Biochemist: The target is a LysR family transcriptional regulator from Pseudomonadota, possibly just one domain: MNLDPRQTEAFRFVIKTGSFEQAAAQLHLTPPAISQRVRALESALGSALVVRSRPCRATATGQHLLHTSSVRGCSNPT

The starting antibody Fv, numbered sequentially along each chain, is: VH: QVQLQQPGAEVVKPGASVRLSCKASGYTFTSSTMNWVKQRPGQGLEWIGNILLRFNAANHNEKFKSKATLTADTSSSTAYMQLSSLTSDDSAVYYCARKLLFQNYFDYWGQGTTLTVSS VL: DVQMTQSPASLSVSVGETVTITCRASENVYNYLAWYQQKQGKSPQLLVYAASNLAAGVPSRFSGSGSGTQYSLKINSLQSEDFGSYYCQHLYNGHDTFGSGTKLEIK

This is the structural model for those sequences.
């Protein structure tokens, strides 16, 4: 599965900071640019990734993406 | 030779639950989402939700979040939708439809299951 | 949620006429928009994807257009086999919402 690294980075920062505005600030992008990257990733997967609460939280699909990159070394690769 | 197989009809009583199935063949099941669509007699199409089969992760239209539970068995290439607390408003045709990853349309549809909720 | 408003709800036309069906989204869907035809008693079938691309086997008398929040399906020189229901759908944000539908009746 070949995801766009700019889109996955935008998603991870939205979840890390809990805010589209803070993610945009940290990535030196506008909030609409971050929103568009996250929306494009959601469209590519056919699944929502962000629960738009305060703070923003990952959906079940979003959790899978985060755990693939955030939690390593604890599982055998297969 | 892509096929999505659904039972033709289900009859159930109000208050019960039902599990509708959609068996896929002729492609890599986990390279897709399986989508569920409701159509009441003489009415339009309503997207219920989908399941991203690579992660076995469900995503719902908010209207259906408490009504429908979406699951799959990747070993049998079968998607399931369970509908709970059935009422006459749930009487409809229910379609499954495939959407490949990175594509933004439903390319194959099941023939639909006609669900009748009858006292 | 992105809401899809489709018009007209129904249309009665003669063979040979040209029809246009419109679909408005409550926000920009960036051409992640599809059109489907549903003949009576059958499953829907894809006509157009990405706003303007014809699906394989779809006659060239069908065309999709639009961008942003407004999209259209046009049928030139309508044939008797074109009657049925037509639906737009956005697939923008992982919620794949349909328009309310247009019933096309041949007079």
């Amino acid at each position: 599965m070949n995801l766009d690294p700019r889109q996955t980075e935008a998603f991870r920062f939205v979840i890390k900071t809990g805010s589209f505005e803070q993610a945009a600030a940290q990535l030196h992008l506008t909030p609409p640019a971050i929103s568009q990257r996250v929306r494009a990733l959601e469209s590519a997967l056919g699944s929502a990734l962000v629960v738009r609460s305060r703070p923003c939280r990952a959906t079940a699909t979003g959790q899978h993406l985060l755990h693939t990159s955030s939690v390593r070394g604890c599982s055998n690769p297969t | 030779q892509v096929q999505l197989q659904q039972p033709g009809a289900e009859v159930v009583k109000p208050g019960a639950s039902v599990r509708l199935s959609c068996k896929a063949s002729g492609y890599t099941f986990t390279s897709s989402t399986m989508n569920w669509v409701k159509q009441r007699p003489g009415q339009g199409l309503e997207w219920i939700g989908n399941i991203l089969l690579r992660f076995n992760a469900a995503n719902h239209n908010e209207k259906f979040k408490s009504k429908a539970t979406l699951t799959a068995d990747t070993s049998s290439s079968t998607a399931y939708m369970q509908l709970s607390s059935l009422t006459s408003d749930d009487s409809a045709v229910y379609y499954c439809a495939r959407k490949l990853l990175f594509q933004n349309y439903f390319d194959y549809w099941g023939q639909g299951t006609t669900l009748t909720v009858s006292s | 949620d992105v809401q899809m408003t489709q018009s007209p709800a129904s249309l009665s036309v003669s063979v040979g006429e040209t029809v246009t069906i419109t679909c408005r989204a409550s926000e920009n869907v960036y051409n992640y928009l599809a059109w489907y035809q549903q003949k009576q008693g059958k499953s829907p079938q894809l006509l157009v994807y990405a706003a303007s691309n014809l699906a394989a086997g779809v006659p060239s008398r069908f065309s999709g257009s639009g961008s942003g929040t407004q999209y259209s399906l046009k049928i030139n020189s309508l044939q008797s086999e074109d009657f049925g229901s037509y639906y737009c759908q956005h697939l923008y944000n992982g919620h794949d919402t349909f328009g309310s539908g247009t019933k096309l009746e041949i007079k």

Structural biologist: All structures and binding effects discussed here are computed, not measured.

Biochemist: What does heavy-chain F55L, in CDR-H2, do?

Structural biologist: It is expected to hurt badly. F55 lies against the target's M1, T61, H64 and L65, and its backbone hydrogen-bonds to H64. With leucine, no reliable binding pose emerges. Leucine is still hydrophobic, so the patch probably needs the ring's breadth. We keep F55.

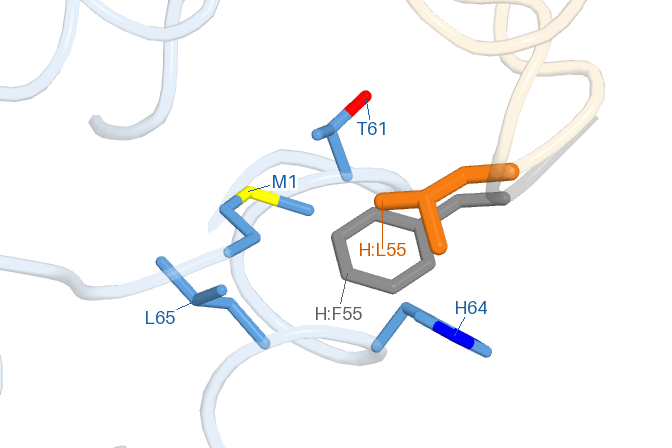
Heavy-chain F55L beside target M1, T61, H64 and L65, with the old side chain gray, the new one orange and target residues blue. These views use one predicted model apiece and draw its polar contacts as dashes; the text counts only contacts that most of the models share.

Biochemist: And heavy-chain A58P together with heavy-chain N104P?

Structural biologist: The pair is expected to help, and becomes the best design so far. P58 grazes the target's T61, where alanine had no lasting contact, and P104 brushes S43 as asparagine did. Heavy-chain K99 now hydrogen-bonds to the backbone of target S43 and A44 and rests on G46, while light-chain Y92 loses its backbone bond to S43. The prolines may stiffen CDR-H2 and CDR-H3 favorably, but neither can be credited alone.

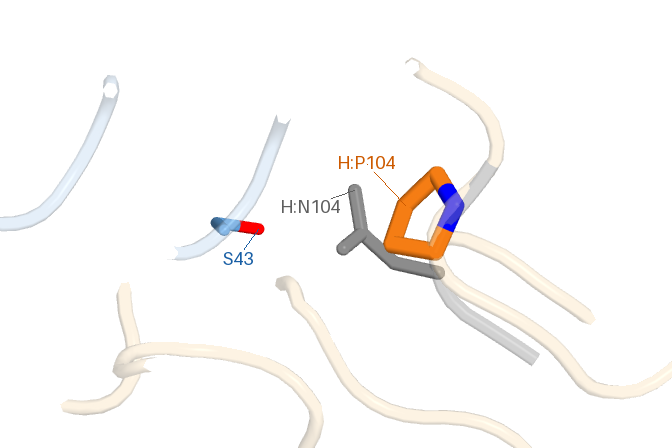
Heavy-chain N104P beside target S43.

Biochemist: What about proline in CDR-H3 with heavy-chain F102P?

Structural biologist: That is expected to hurt severely. F102 nestles against the target's M1, L3 and A44 and makes a backbone-to-backbone hydrogen bond with A44. Proline has neither the aromatic ring nor a backbone NH, and the mutant cannot be placed with confidence. F102 stays.

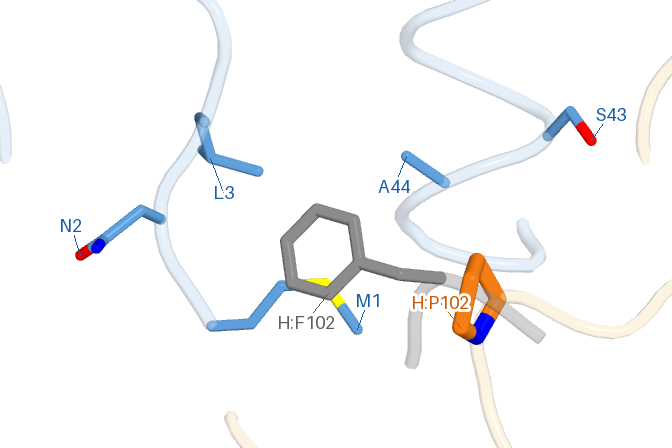
Heavy-chain F102P with target M1, N2, L3, S43 and A44.

Biochemist: How does light-chain H95F, in CDR-L3, fare?

Structural biologist: It is expected to make little difference. Histidine only skims the target's loop residue A48, while phenylalanine settles against it. The added nonpolar contact apparently buys little, so we keep histidine.

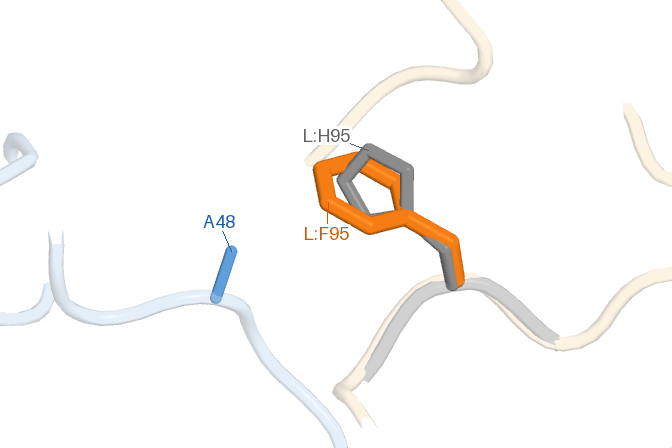
Light-chain H95F beside target A48.

Biochemist: Suppose we take heavy-chain F102G.

Structural biologist: Glycine is expected to hurt greatly. No dependable pose remains to replace the ring's contacts with target M1, L3 and A44. Glycine retains a backbone NH, so the loss it shares with proline is the side chain. I infer that the large hydrophobic group matters, and it stays.

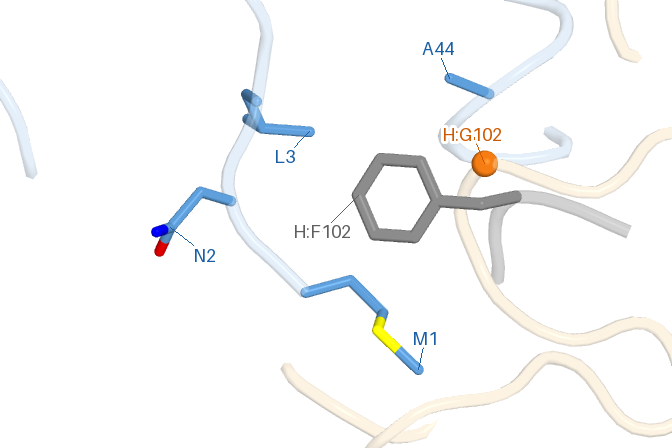
Heavy-chain F102G with target M1, N2, L3 and A44.

Biochemist: What happens with heavy-chain K99N plus light-chain Y92W?

Structural biologist: Together they are expected to hurt a lot, and are dropped. Heavy-chain K99 reaches the backbone of target S43 and A44, and light-chain Y92 leans on R39 in the same helix. The mutant has no convincing pose. Asparagine may be too short or tryptophan too bulky; this pair cannot tell us which.

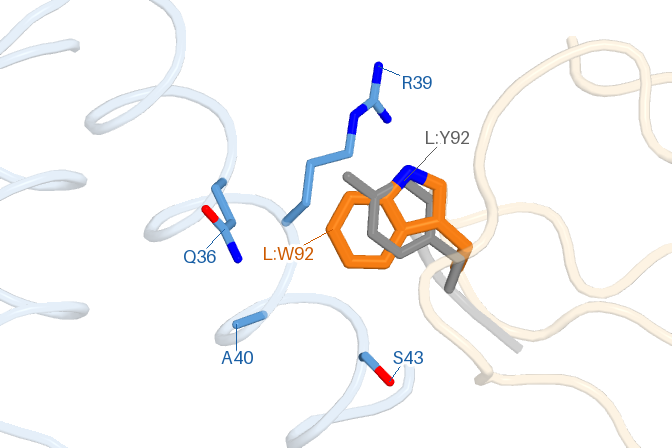
Light-chain Y92W, laid onto the earlier design's pose, with target Q36, R39, A40 and S43.

Biochemist: And two tyrosines, heavy-chain A57Y and light-chain N93Y?

Structural biologist: They are expected to hurt heavily, so neither is kept. Heavy-chain A57 sits against target T61 and light-chain N93 against R39, both on helices. With the tyrosines, the pose becomes uncertain. Crowding at either site is plausible.

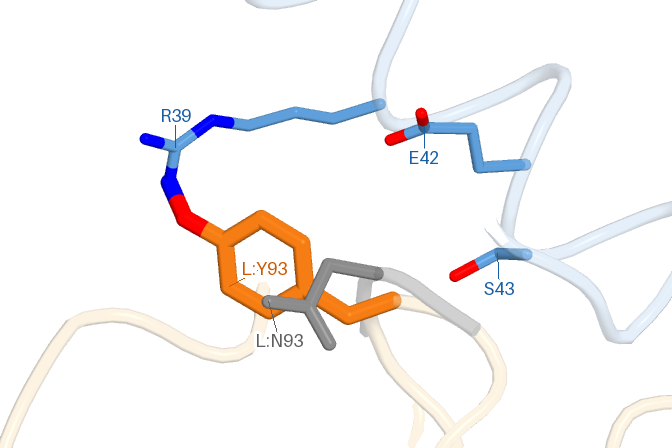
Light-chain N93Y with target R39, E42 and S43.

Biochemist: What does light-chain G94P do to CDR-L3?

Structural biologist: It is expected to hurt, so glycine remains. G94 lightly touches the target's E42, S43, G46, S47 and A48, where a helix runs into a loop; proline grazes only A48. Heavy-chain L52 gains contact with target S47, but heavy-chain N59 loses it, heavy-chain F55 leaves L65, and light-chain N93 leaves R39. Glycine's small size or flexibility probably lets the loop fit.

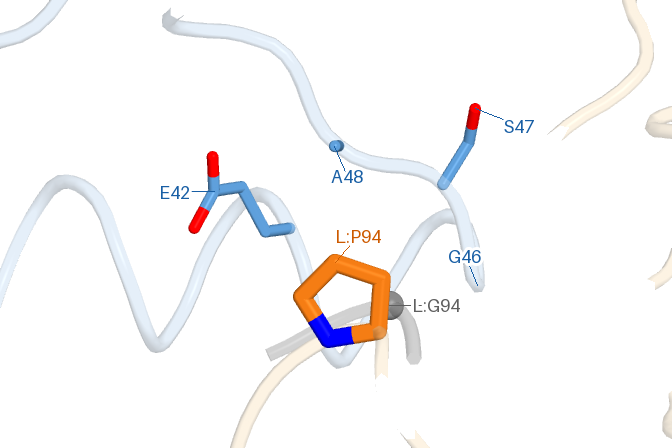
Light-chain G94P with target E42, G46, S47 and A48.

Biochemist: How about heavy-chain A57T?

Structural biologist: This mutation is expected to help, and we carry it forward. Alanine simply rested on target T61. Threonine hydrogen-bonds to T61 and also contacts A60 and H64, while heavy-chain N59 gains a bond to the backbone of target A48. A compact side chain with both a methyl and a hydroxyl seems to suit this partly polar helix face.

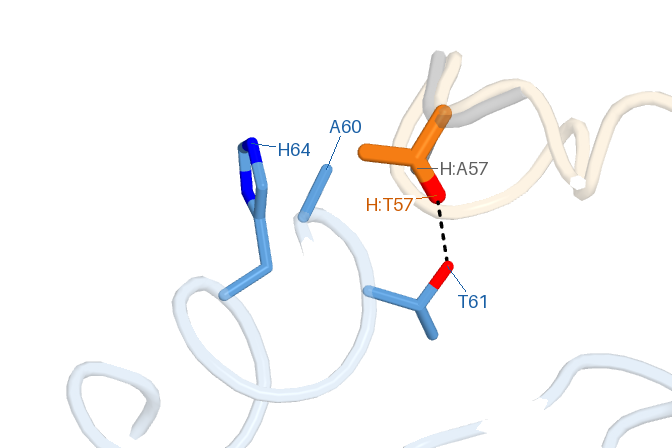
Heavy-chain A57T with target A60, T61 and H64.

Biochemist: What comes of heavy-chain L52I with heavy-chain K99S?

Structural biologist: The combination is expected to hurt sharply and is set aside. L52 only brushes target L45, S47 and T61, whereas K99 bonds to the backbone of S43 and A44. No trustworthy pose results. Serine lacks lysine's reach, though isoleucine's branching near the backbone could also interfere.

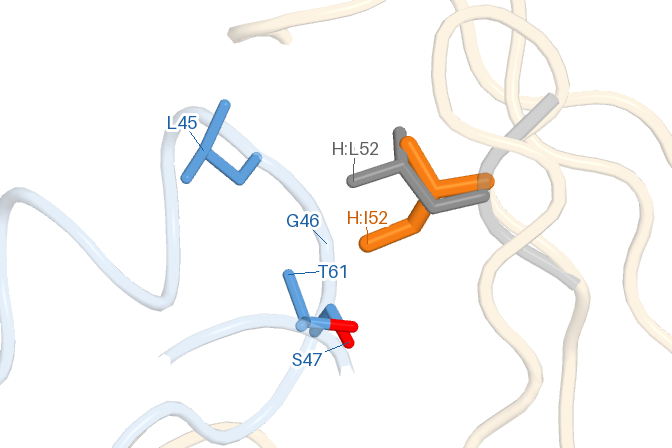
Heavy-chain L52I, laid onto the earlier design's pose, with target L45, G46, S47 and T61.

Biochemist: And heavy-chain L52N with heavy-chain L101N?

Structural biologist: These are expected to hurt badly too. Both leucines border the target's L45, L101 closely and L52 loosely, and the mutant finds no well-defined pose. Polar amides are probably poor partners for that hydrophobic side chain, but their effects cannot be separated. Both leucines stay.

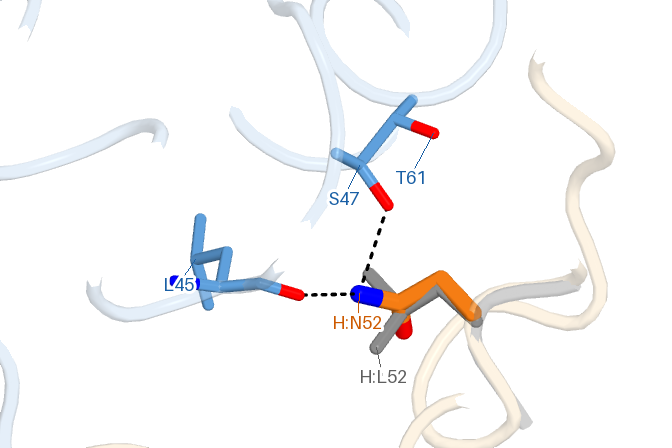
Heavy-chain L52N with target L45, S47 and T61.

Biochemist: What if we remove a side chain with light-chain N93G?

Structural biologist: That is expected to help, giving a new best design so far. Asparagine lay against target R39. Glycine gives up that contact and hydrogen-bonds to S43 through its own backbone. Losing the side chain may let CDR-L3 approach the helix in a more favorable shape.

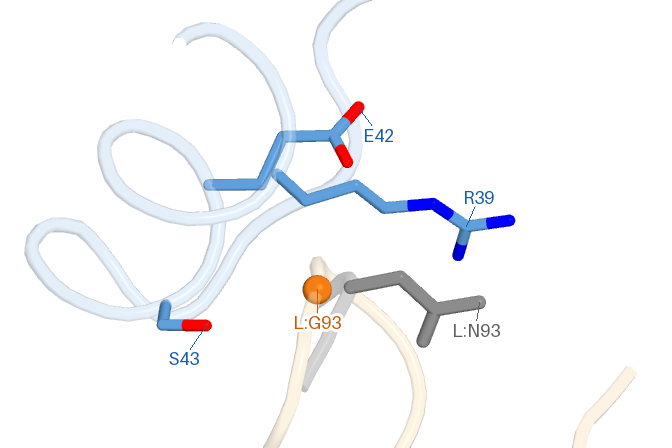
Light-chain N93G with target R39, E42 and S43.

Biochemist: From there, how does heavy-chain R54F with light-chain G93W compare?

Structural biologist: It is expected to hurt, and is not kept. Heavy-chain F54 contacts target M1 just as arginine did. Light-chain W93 trades the backbone bond to S43 for contact with R39, and heavy-chain N59 loses its bond to the backbone of target G46. I suspect those lost bonds, although either mutation could be responsible.

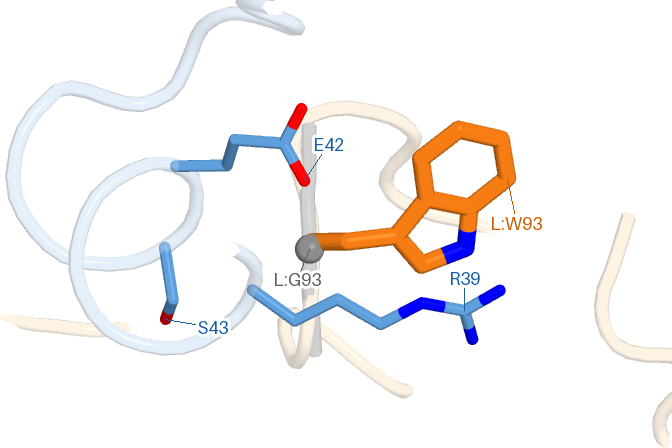
Light-chain G93W with target R39, E42 and S43.

Biochemist: What about light-chain G94L?

Structural biologist: Leucine is expected to hurt greatly. It presses on target E42, S47 and A48, which glycine only skimmed, but heavy-chain T33, L52 and F55 lose their contacts with target G46, S47 and L65, respectively. As with proline, added bulk here seems to disturb the heavy chain's fit. Glycine stays.

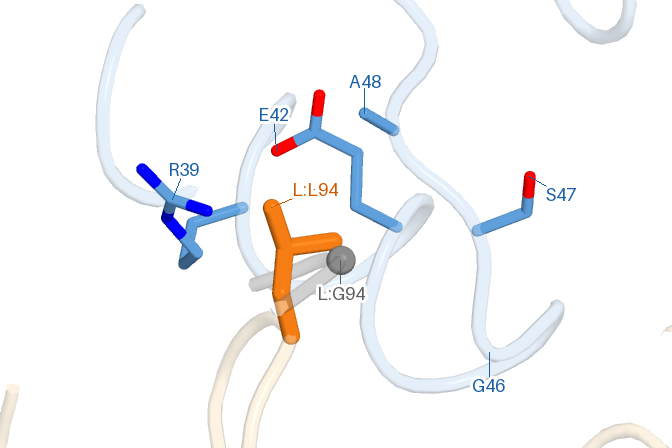
Light-chain G94L with target R39, E42, G46, S47 and A48.

Biochemist: And heavy-chain N50H, in CDR-H2?

Structural biologist: We discard it, as it is expected to hurt severely. Histidine keeps asparagine's hydrogen bond to the backbone of target G46, and also touches and hydrogen-bonds to S47. However, heavy-chain T33 leaves G46, and heavy-chain N59 loses its G46 bond and S47 contact. The larger ring probably displaces its neighbors from this target loop.

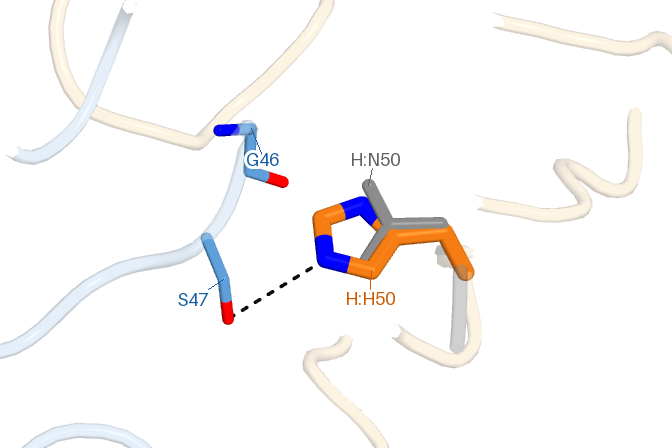
Heavy-chain N50H with target G46 and S47.

Biochemist: What does a negative charge do, with light-chain G93D?

Structural biologist: It is expected to hurt a great deal. Aspartate lies against target R39 and forms a salt bridge with it, but glycine's backbone bond to S43 disappears, as does the bond from heavy-chain N59 to target G46. An exposed salt bridge often gains little over contact with water, and this one apparently cannot repay those losses. We keep glycine.

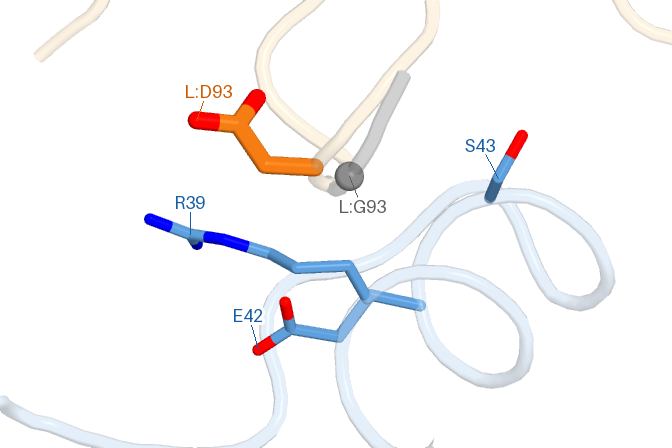
Light-chain G93D with target R39, E42 and S43.

Biochemist: And aspartate in the same loop, light-chain L91D?

Structural biologist: That too is expected to hurt badly. L91 bonds through its backbone to target S43, whereas aspartate makes no lasting contact. The pose shifts, and heavy-chain N59 loses its hold on target G46, S47 and A48. The leucine side chain, which we keep, may support the loop's shape, though the contacts do not show that.

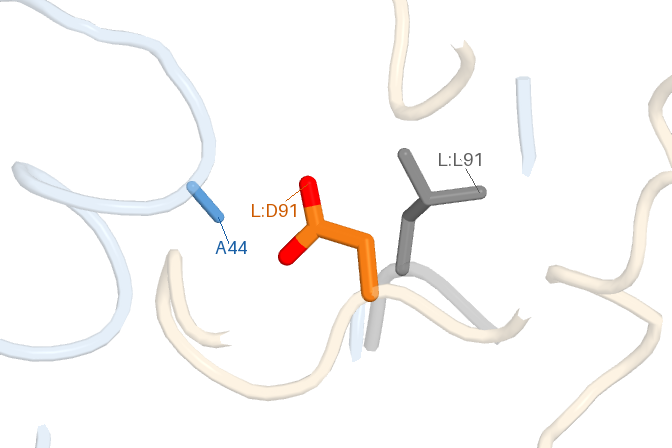
Light-chain L91D, with the old binder laid onto the new pose, near target A44.

Biochemist: What does heavy-chain K99N do by itself?

Structural biologist: Alone, it is expected to hurt heavily. The lysine's bonds to the backbone of target S43 and A44 vanish, along with its G46 contact. The antibody adopts a different pose, with asparagine hydrogen-bonding to target H28. Lysine's length and charge probably suit the exposed carbonyls at that helix's end, which also fits the earlier pairs containing asparagine or serine here. K99 stays.

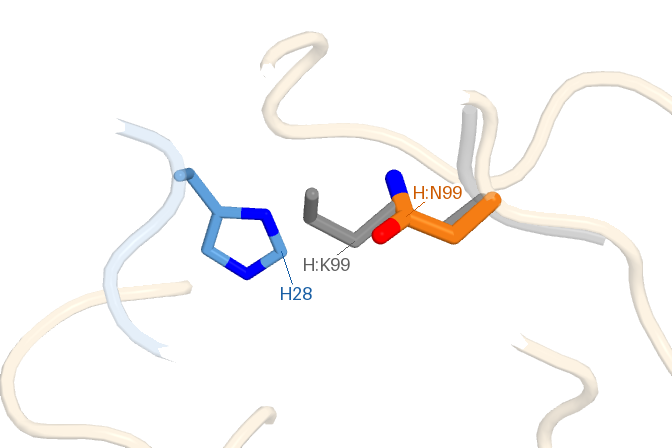
Heavy-chain K99N, with the old binder laid onto the new pose, near target H28.

Biochemist: Which design comes out best overall?

Structural biologist: The one with heavy-chain A57T, A58P and N104P and light-chain N93G. It is predicted to bind far better than the start, with a confidently modelled interface. Its sequence is: VH: QVQLQQPGAEVVKPGASVRLSCKASGYTFTSSTMNWVKQRPGQGLEWIGNILLRFNTPNHNEKFKSKATLTADTSSSTAYMQLSSLTSDDSAVYYCARKLLFQPYFDYWGQGTTLTVSS VL: DVQMTQSPASLSVSVGETVTITCRASENVYNYLAWYQQKQGKSPQLLVYAASNLAAGVPSRFSGSGSGTQYSLKINSLQSEDFGSYYCQHLYGGHDTFGSGTKLEIK

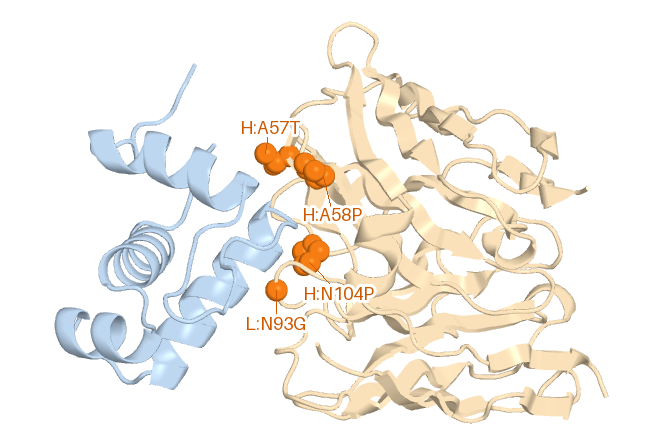
The final complex, with the target pale blue, the binder pale orange and the side chains that differ from the start as orange spheres.

Biochemist: So what does this target want from a binder?

Structural biologist: The predictions favor aromatic rings at heavy-chain F55, against target T61, H64 and L65, and at heavy-chain F102, against M1, L3 and A44. Heavy-chain L101 supplies a hydrophobic partner for target L45, although it is never changed alone.

They also favor hydrogen bonds to the target's backbone from S43 to A48: a long lysine at heavy-chain 99, and compact asparagines at heavy-chain 50 and 59. A small hydroxyl-bearing threonine at heavy-chain 57 suits target T61, and the prolines at heavy-chain 58 and 104 are favored as a pair. In the light chain, the preference is for leucine at 91 and glycine at 93, both bonding to target S43 through their backbones, and glycine at 94.

The changes to avoid, on these predictions, are shrinking heavy-chain F55, F102 or K99, enlarging heavy-chain N50 or light-chain G94, and putting aspartate at light-chain 91 or 93. A new contact, even a salt bridge, is disfavored here when it costs the neighboring residues their hold on the target's G46 to A48 loop.